# Side-chain replacements in a nanobody designed against ClpS

The target was the bacterial ATP-dependent Clp protease adaptor ClpS.

Target sequence: MGKTKDTTSTPQGSTRTKEKVKDAPQTKQPSQWNVVLHDDDDHSYGYVMGMLVHLFGVSIPASYQMACEVDKSGRVICTTTYKEKAELKREQIHEFGADPAIPKCKGAMTATIEQVPGGNGGNKGGD

Starting nanobody, numbered sequentially along the chain: QVQLQESGGGLVQAGGSLRLSCAASGTILYLRPTGWYRQAPGKEREFVATIDFLGELTYADSVKGRFTISRDNAKNTVYLQMNSLKPEDTAVYYCAVRIPGLRGGPRVYDYWGQGTQVTVSS

This is the structural model for those sequences.
Amino acid sequence: MGKTKDTTSTPQGSTRTKEKVKDAPQTKQPSQWNVVLHDDDDHSYGYVMGMLVHLFGVSIPASYQMACEVDKSGRVICTTTYKEKAELKREQIHEFGADPAIPKCKGAMTATIEQVPGGNGGNKGGD
Amino acid sequence: QVQLQESGGGLVQAGGSLRLSCAASGTILYLRPTGWYRQAPGKEREFVATIDFLGELTYADSVKGRFTISRDNAKNTVYLQMNSLKPEDTAVYYCAVRIPGLRGGPRVYDYWGQGTQVTVSS
Repeated sequence: MGKTKDTTSTPQGSTRTKEKVKDAPQTKQPSQWNVVLHDDDDHSYGYVMGMLVHLFGVSIPASYQMACEVDKSGRVICTTTYKEKAELKREQIHEFGADPAIPKCKGAMTATIEQVPGGNGGNKGGD
Repeated sequence: QVQLQESGGGLVQAGGSLRLSCAASGTILYLRPTGWYRQAPGKEREFVATIDFLGELTYADSVKGRFTISRDNAKNTVYLQMNSLKPEDTAVYYCAVRIPGLRGGPRVYDYWGQGTQVTVSS
């Protein structure tokens, strides 16, 4: 309940009880979206690590773990945020350019955004 | 485009020291396995030392205790400090960077510098 408590109540002076909610509608939070980087065979580990450090501010060890994950699993979640920032980060990935260390590489990697399942979003601090 | 430029070679008496440098453009060296190799006349190129992106160092047995690999991330440069040099250290020394690709498999690209001559006289 990342602060799913409702801080607004209607006191019917009266009659309440508890509980929860089921009760007053919870305050809605912005939906949360994952920015997902997809594997390909035209980019290097160092390209991925450098991009993740630059665009998402992760540490070098974390960037290596994320590169391993995209290599192993085909995808990695780079961040979770509100839709408009997720869209911006996706476009920043698409604009990051080719990997100059890979001769066949002709452009950037591919990213997508996807809405986090389960709906209302968390009570997380966003950027 | 990746370019590696070695410097610091030269002629030195046995027991002396040299420091080799490898500056890179077109790639960030500390995000990749980077190292030094050498080739003496008439011999195969051999491994000398590497440093990886986690900072782990590996040395050939013949140079342990005498050579030190290090890096300066701000200058995108890798160094080889060579102490207690022997005539058998005479070789062309090469900087190399390994570029492992995603998708596993044998997709590895290597880039080499032009080499710098080290000559140790007695």

All complexes were modelled, and all binding outcomes were predicted from them rather than measured.

## 1. G to P at position 101

The first mutant replaced G with P at position 101, in the binder's CDR3, where glycine only grazed target H43, S44 and Y45. It was predicted to be a weaker binder than the starting design, which remained the parent sequence. The mutant could not be placed reliably on the target, so no contacts were available to explain the loss.

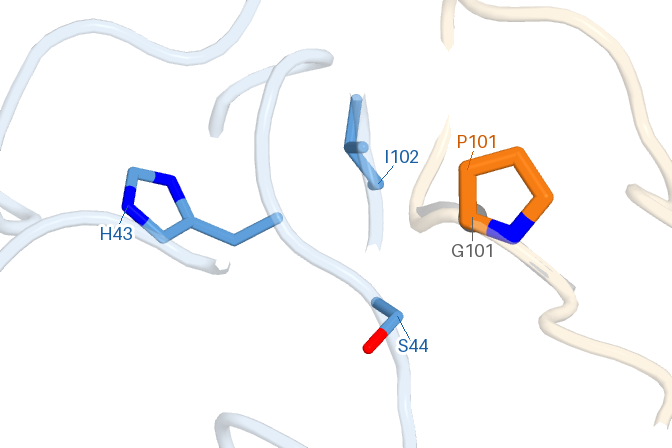
G to P at position 101 with target H43, S44 and I102, showing the old side chain in gray, the new one in orange and target residues in blue. The close-ups each come from a single predicted structure, whose polar contacts are dashed; only those that persist from model to model count as bonds in the text.

## 2. G to R at position 101

The same glycine, with its marginal contacts to target H43, S44 and Y45, was next replaced with R. Predicted binding improved, and this mutant became the parent sequence. The arginine formed a hydrogen bond to the backbone of target D41 and a salt bridge with D42, and lay against target I102. In this background, a long, positively charged side chain may have helped by reaching an acidic loop of ClpS.

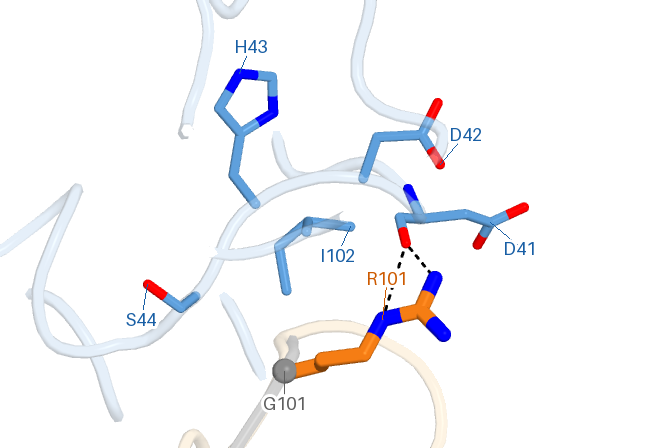
G to R at position 101, with target D41, D42, H43, S44 and I102.

## 3. L to F at position 31

In CDR1, L to F at position 31 replaced a leucine that skimmed target G46, M49 and G50. The modelled interface was likely better than that of the parent sequence, and the replacement was kept. Phenylalanine packed against those helical residues and extended to target V53 and I60. Glycines leave a helix surface exposed, and a broad, flat ring probably covered this patch better than leucine had.

Elsewhere, binder R32 gained a salt bridge with target D99, while binder F53 and L54 met target Y45 and I60, respectively. Binder R101 lost its salt bridge, and binder Y111 its packing against target A101.

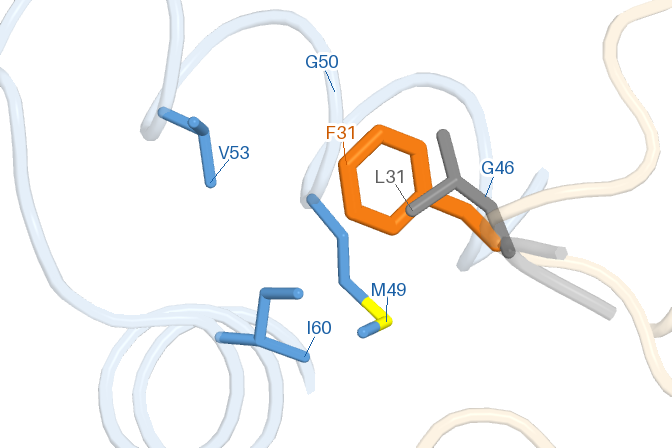
L to F at position 31, with target G46, M49, G50, V53 and I60.

## 4. Y to W at position 30 and Y to N at position 111

This mutant combined Y to W at position 30 with Y to N at position 111. The former tyrosine, in CDR1, rested on target I60, and the latter, in CDR3, was hydrogen-bonded to the backbone of target A101. Interaction was predicted to be disfavoured, and neither replacement was kept. Tryptophan still met I60, but asparagine found no stable partner, and binder L102 lost contact with target M109. The shorter side chain at 111 was a plausible cause, although the two replacements were not separated.

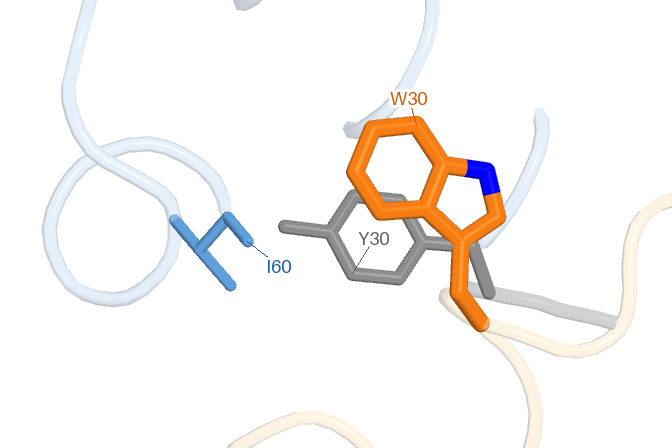
Y to W at position 30, with target I60.

## 5. R to N at position 32 and F to P at position 53

R to N at position 32, in CDR1, was paired with F to P at position 53, in CDR2. The arginine had engaged target S44 by a hydrogen bond, G46 by packing and D99 by a salt bridge, while the phenylalanine lay against target Y45, M49 and Y64. The computed consequence was strengthened binding, and both replacements entered the parent sequence.

Asparagine only brushed target G46, as proline did M49 and I60. In CDR3, however, binder P100 gained packing against target Y45, and binder L102 against target H43. Smaller residues may have let that loop settle more closely, but the contacts did not fully explain the gain, and neither replacement could be credited alone.

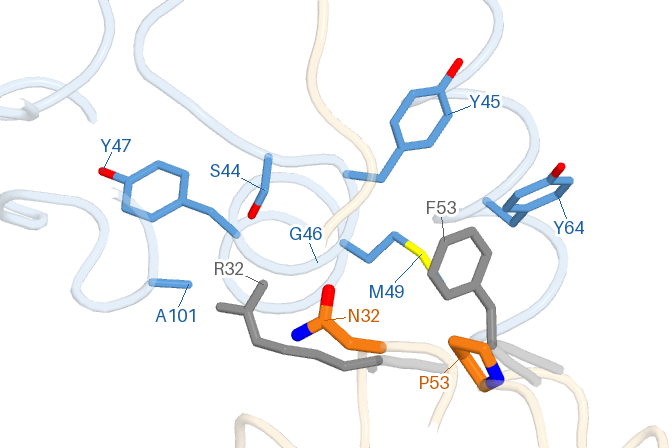
R to N at position 32 and F to P at position 53, with target S44, Y45, G46, Y47, M49, Y64 and A101.

## 6. L to T at position 102

L to T at position 102 altered a CDR3 leucine that sat among target D39, H43, Y45, V48, V70, D71 and M109, its backbone hydrogen-bonded to that of H43. The mutant was a weaker predicted binder than the parent sequence and was dropped. Threonine kept the backbone bond, added hydrogen bonds to target D39 and the backbones of D40 and H43, and packed against S44, Y45 and D71. It no longer reached V48, V70 or M109, and binder R103 lost packing against target D40 and D41. The new polar bonds apparently could not make up for lost hydrophobic burial.

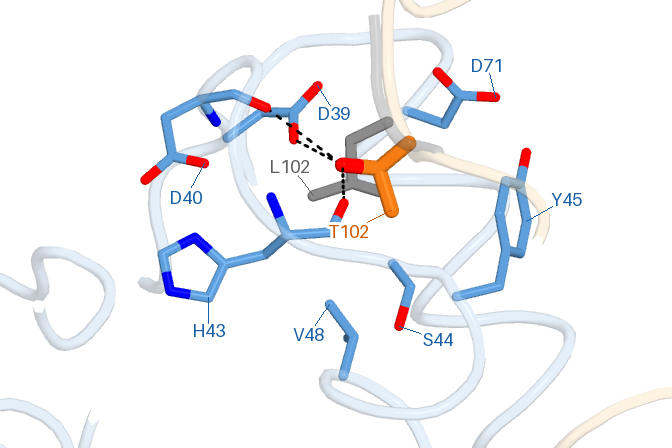
L to T at position 102, with target D39, D40, H43, S44, Y45, V48 and D71.

## 7. R to P at position 101

R to P at position 101 removed an arginine that bonded to the backbone of target D41, lay against target I102 and approached the like charge of target K104. Predicted binding stayed about where it was, and arginine was retained. Proline only grazed target H43, S44 and Y45, and binder P100 lost its packing against Y45. Relief of charge repulsion may have offset these losses. Since proline had been unfavourable in the starting design, its effect seemed to depend on the surrounding sequence.

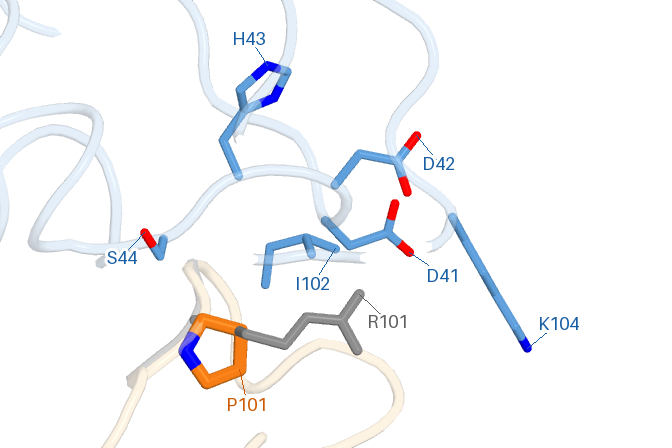
R to P at position 101, with target D41, D42, H43, S44, I102 and K104.

## 8. L to Y at position 102 and Y to E at position 109

Within CDR3, L to Y at position 102 accompanied Y to E at position 109. The leucine occupied the pocket around target V48, and the original tyrosine covered target I102 and P103. The modelled interface was likely worse than that of the parent sequence, which was left unchanged.

The new tyrosine packed only against target Y45 and D71, without the backbone bond to H43, and glutamate made no lasting contact. Binder R103 also lost its salt bridge with target D39 and its packing against D39 and D40. The ring may have been too large for the pocket, or the carboxylate unsuited to a nonpolar patch, or both.

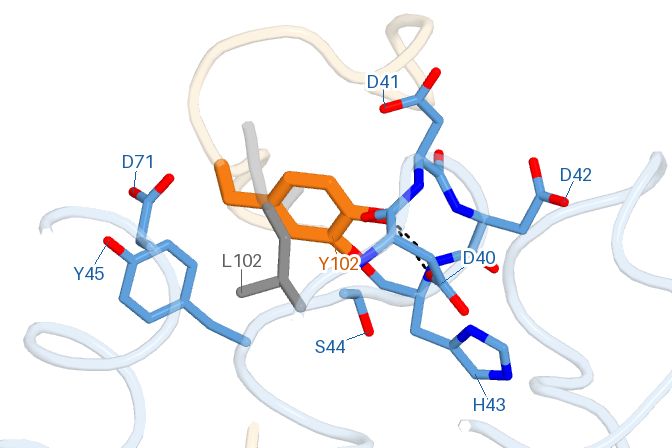
L to Y at position 102, with target D40, D41, D42, H43, S44, Y45 and D71.

## 9. Y to V at position 30

Y to V at position 30 exchanged the CDR1 ring resting on target I60 for a small, branched side chain. Interaction was predicted to be favoured, and valine joined the parent sequence. It made only slight contact with I60, and binder L102 lost its packing against target V70. The contacts therefore did not explain the improvement, though it indicated that a ring was unnecessary here.

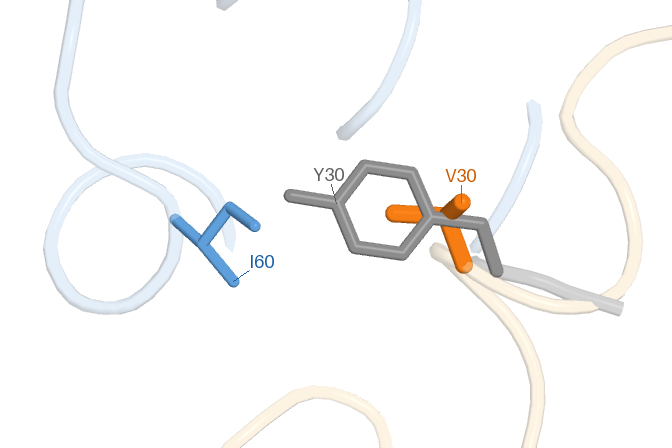
Y to V at position 30, with target I60.

## 10. Y to F at position 111

Y to F at position 111 removed the hydroxyl from a tyrosine that now both packed against target A101 and bonded to its backbone. The predicted consequence was preserved binding, and tyrosine stayed. Phenylalanine kept the packing without the hydrogen bond, suggesting that the ring mattered more than the hydroxyl. This was consistent with the poorer result of the mutant carrying asparagine here.

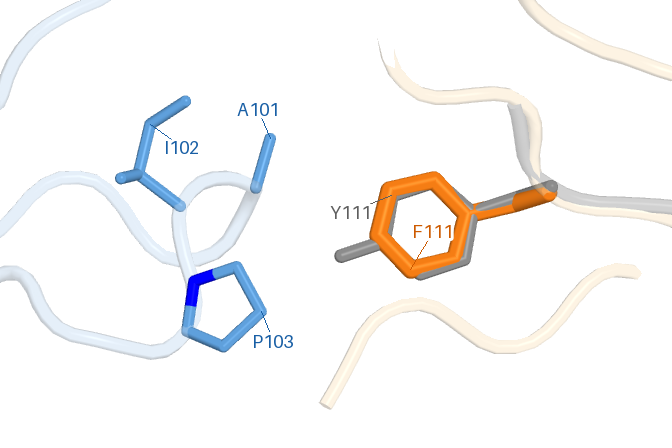
Y to F at position 111, with target A101, I102 and P103.

## 11. L to I at position 102

L to I at position 102 shifted the branch point of the side chain lodged among target D39, H43, Y45, V48, D71 and M109. The mutant was predicted to be about as effective a binder as the parent sequence and was not adopted. Isoleucine preserved the backbone bond to H43 and all the packing except that with M109, although binder R103 lost its packing against target D41. The pocket appeared to accept either shape of a medium-sized aliphatic residue.

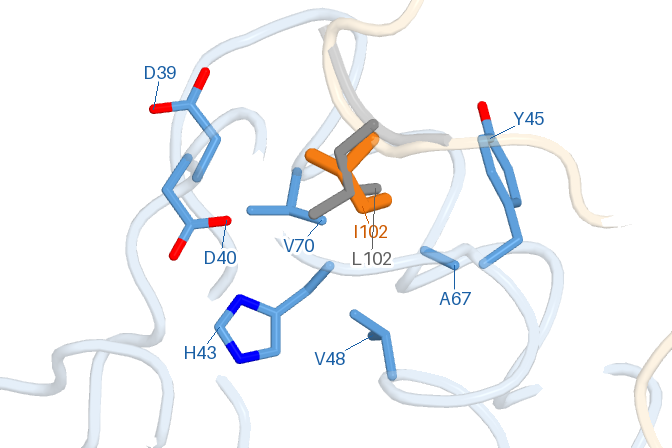
L to I at position 102, with target D39, D40, H43, Y45, V48, A67 and V70.

## 12. F to Y at position 31

F to Y at position 31 added a hydroxyl to the ring covering target G46, M49, G50, V53 and I60. Computed binding was essentially unchanged, and phenylalanine remained. Tyrosine covered the same residues, so the shared aromatic face probably supplied the useful contact.

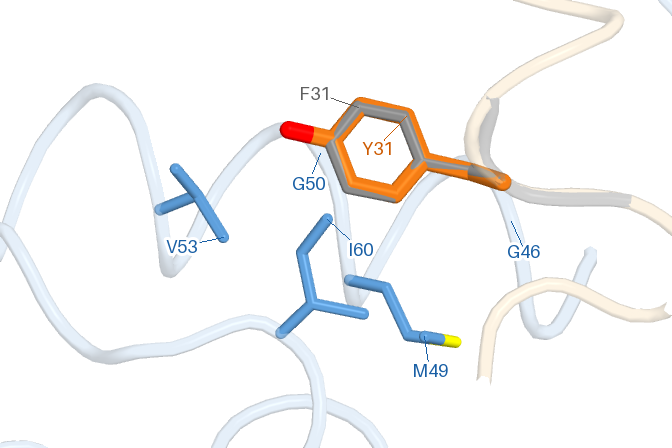
F to Y at position 31, with target G46, M49, G50, V53 and I60.

## 13. G to S at position 104

G to S at position 104 placed a small polar side chain on a CDR3 residue that lightly touched target D71. The modelled interface was likely on a par with that of the parent sequence, which kept glycine. Serine touched D71 just as lightly, implying that there was room for a side chain but little for it to engage.

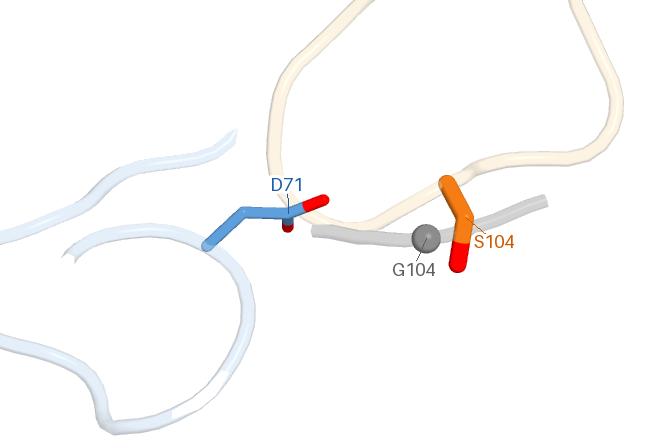
G to S at position 104, with target D71.

## 14. R to M at position 101

R to M at position 101 replaced the arginine that bonded to the backbone of target D41 and lay against target I102. Interaction was predicted to be largely unaffected, and the parent sequence stood. Methionine gave up the hydrogen bond but packed against target D42, H43, S44 and I102. Broader packing may have compensated, although the similar result with proline suggested that this position had simply become tolerant.

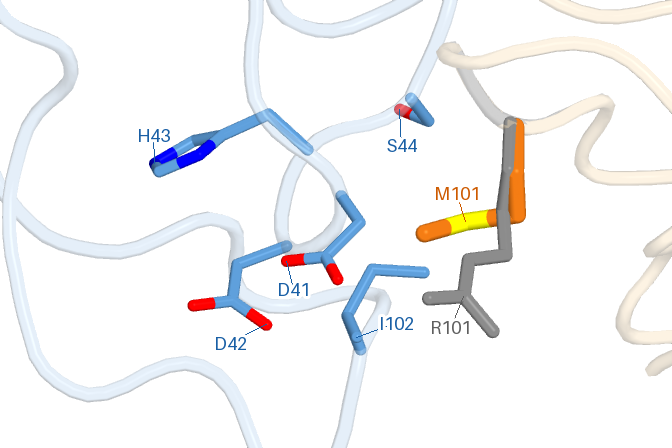
R to M at position 101, with target D41, D42, H43, S44 and I102.

## 15. P to S at position 100 and R to K at position 101

This CDR3 mutant joined P to S at position 100 with R to K at position 101. The proline packed against target Y45 and shared a backbone hydrogen bond with it, while the arginine engaged target D41 and I102. The expected consequence was preserved binding, and neither replacement was carried forward. Serine lost the packing but kept the backbone bond, and lysine reproduced the contacts of arginine. Binder L102 exchanged target M109 for V70. The surviving main-chain pairing probably mattered more than the proline ring.

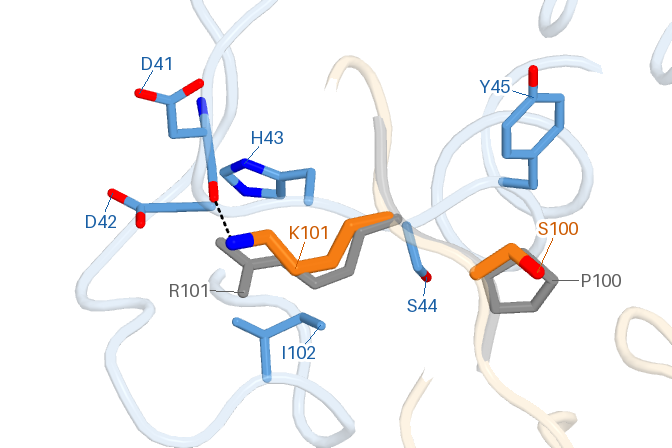
P to S at position 100 and R to K at position 101, with target D41, D42, H43, S44, Y45 and I102.

## 16. G to E at position 104

G to E at position 104 introduced a negative charge where glycine brushed target D71. The mutant was predicted to bind about as well as the parent sequence and was not retained. Glutamate had no persistent target contact, while binder L102 regained target V70. The carboxylate may have avoided repulsion from D71 by facing the solvent.

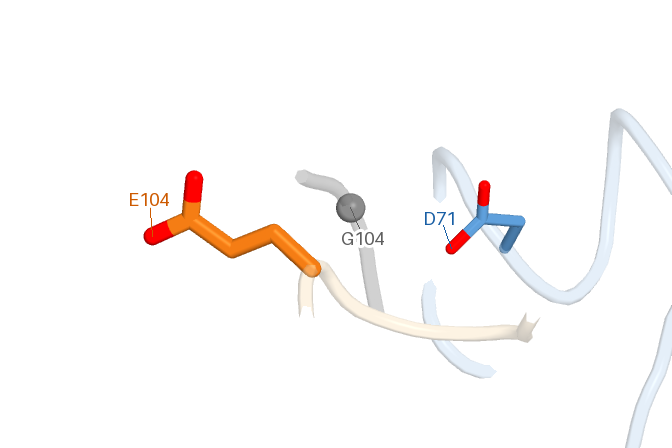
G to E at position 104, with target D71.

## 17. G to N at position 104

G to N at position 104 put a neutral amide at the same site beside target D71. Predicted binding stayed near its previous level, and glycine was again kept. Asparagine only grazed target D41, and binder L102 lost contact with target M109. As with serine and glutamate, the side chain seemed peripheral to the interface.

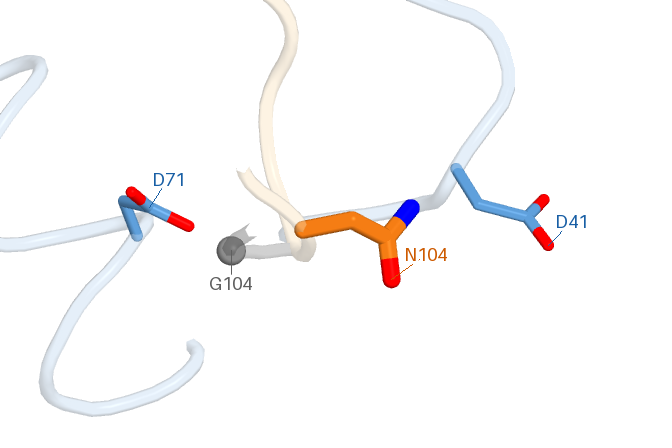
G to N at position 104, with target D41 and D71.

## 18. I to L at position 28 and P to Y at position 53

I to L at position 28, in CDR1, was combined with P to Y at position 53, in CDR2. The isoleucine scarcely reached target A101, and the proline now rested on target M49. The modelled interface was far worse than that of the parent sequence, and both replacements were discarded.

Leucine remained marginal to A101, while tyrosine packed against target M49 and Y64. Binder L54 lost target I60, and binder L102 lost packing against target H43 while gaining V70. That H43 contact had appeared in the mutant that removed phenylalanine from position 53, so a bulky ring there may have disturbed the seating of the loops. Position 53 was never varied alone, however, and an effect of position 28 could not be excluded.

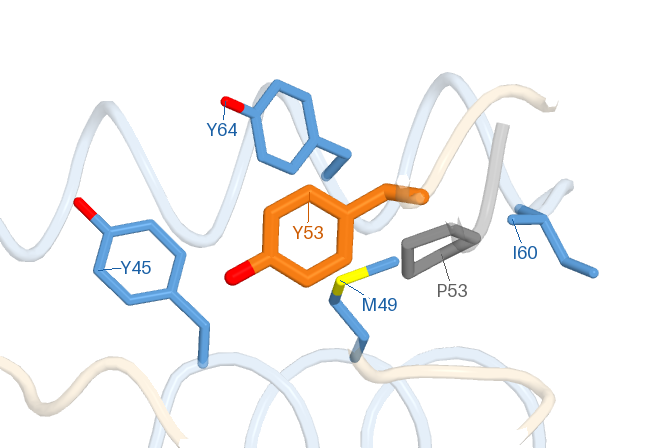
P to Y at position 53, with target Y45, M49, I60 and Y64.

## The resulting design and the preferences of ClpS

The best design was mutant 9, which was predicted to bind far better than the starting nanobody. It carried Y to V at position 30, L to F at 31, R to N at 32, F to P at 53 and G to R at 101.

Final sequence: QVQLQESGGGLVQAGGSLRLSCAASGTILVFNPTGWYRQAPGKEREFVATIDPLGELTYADSVKGRFTISRDNAKNTVYLQMNSLKPEDTAVYYCAVRIPRLRGGPRVYDYWGQGTQVTVSS

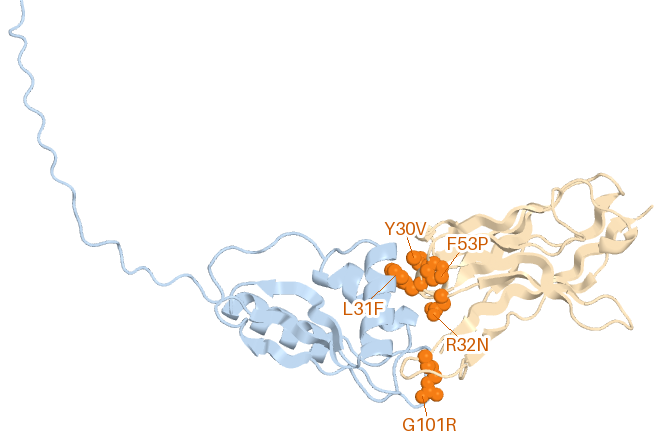
The final complex, with ClpS in pale blue, the binder in pale orange and side chains that differ from the start as orange spheres.

The predictions favoured a CDR3 anchored by L or I at position 102, in the pocket lined by target Y45 and V48, with backbone hydrogen bonds from binder positions 100 and 102 to target Y45 and H43. Binder R103, which was never varied, paired with target D39 in the acidic loop. Binder Y109 covered target I102 and P103, while Y or F at position 111 joined binder V2 and I99 against target A101. On the helical surface, the predictions favoured F or Y at position 31 over target G46, M49 and G50, with binder L54 lying against target I60, P61 and Y64.

Smaller residues were preferred nearby, namely V at position 30 and, as a pair, N at 32 and P at 53. Position 104 was permissive, as was position 101 in the later parent sequences. The models argued against a small polar residue at 102 and, on the less certain evidence of paired replacements, against aromatic bulk at 53 or 102 and loss of the rings at 109 or 111.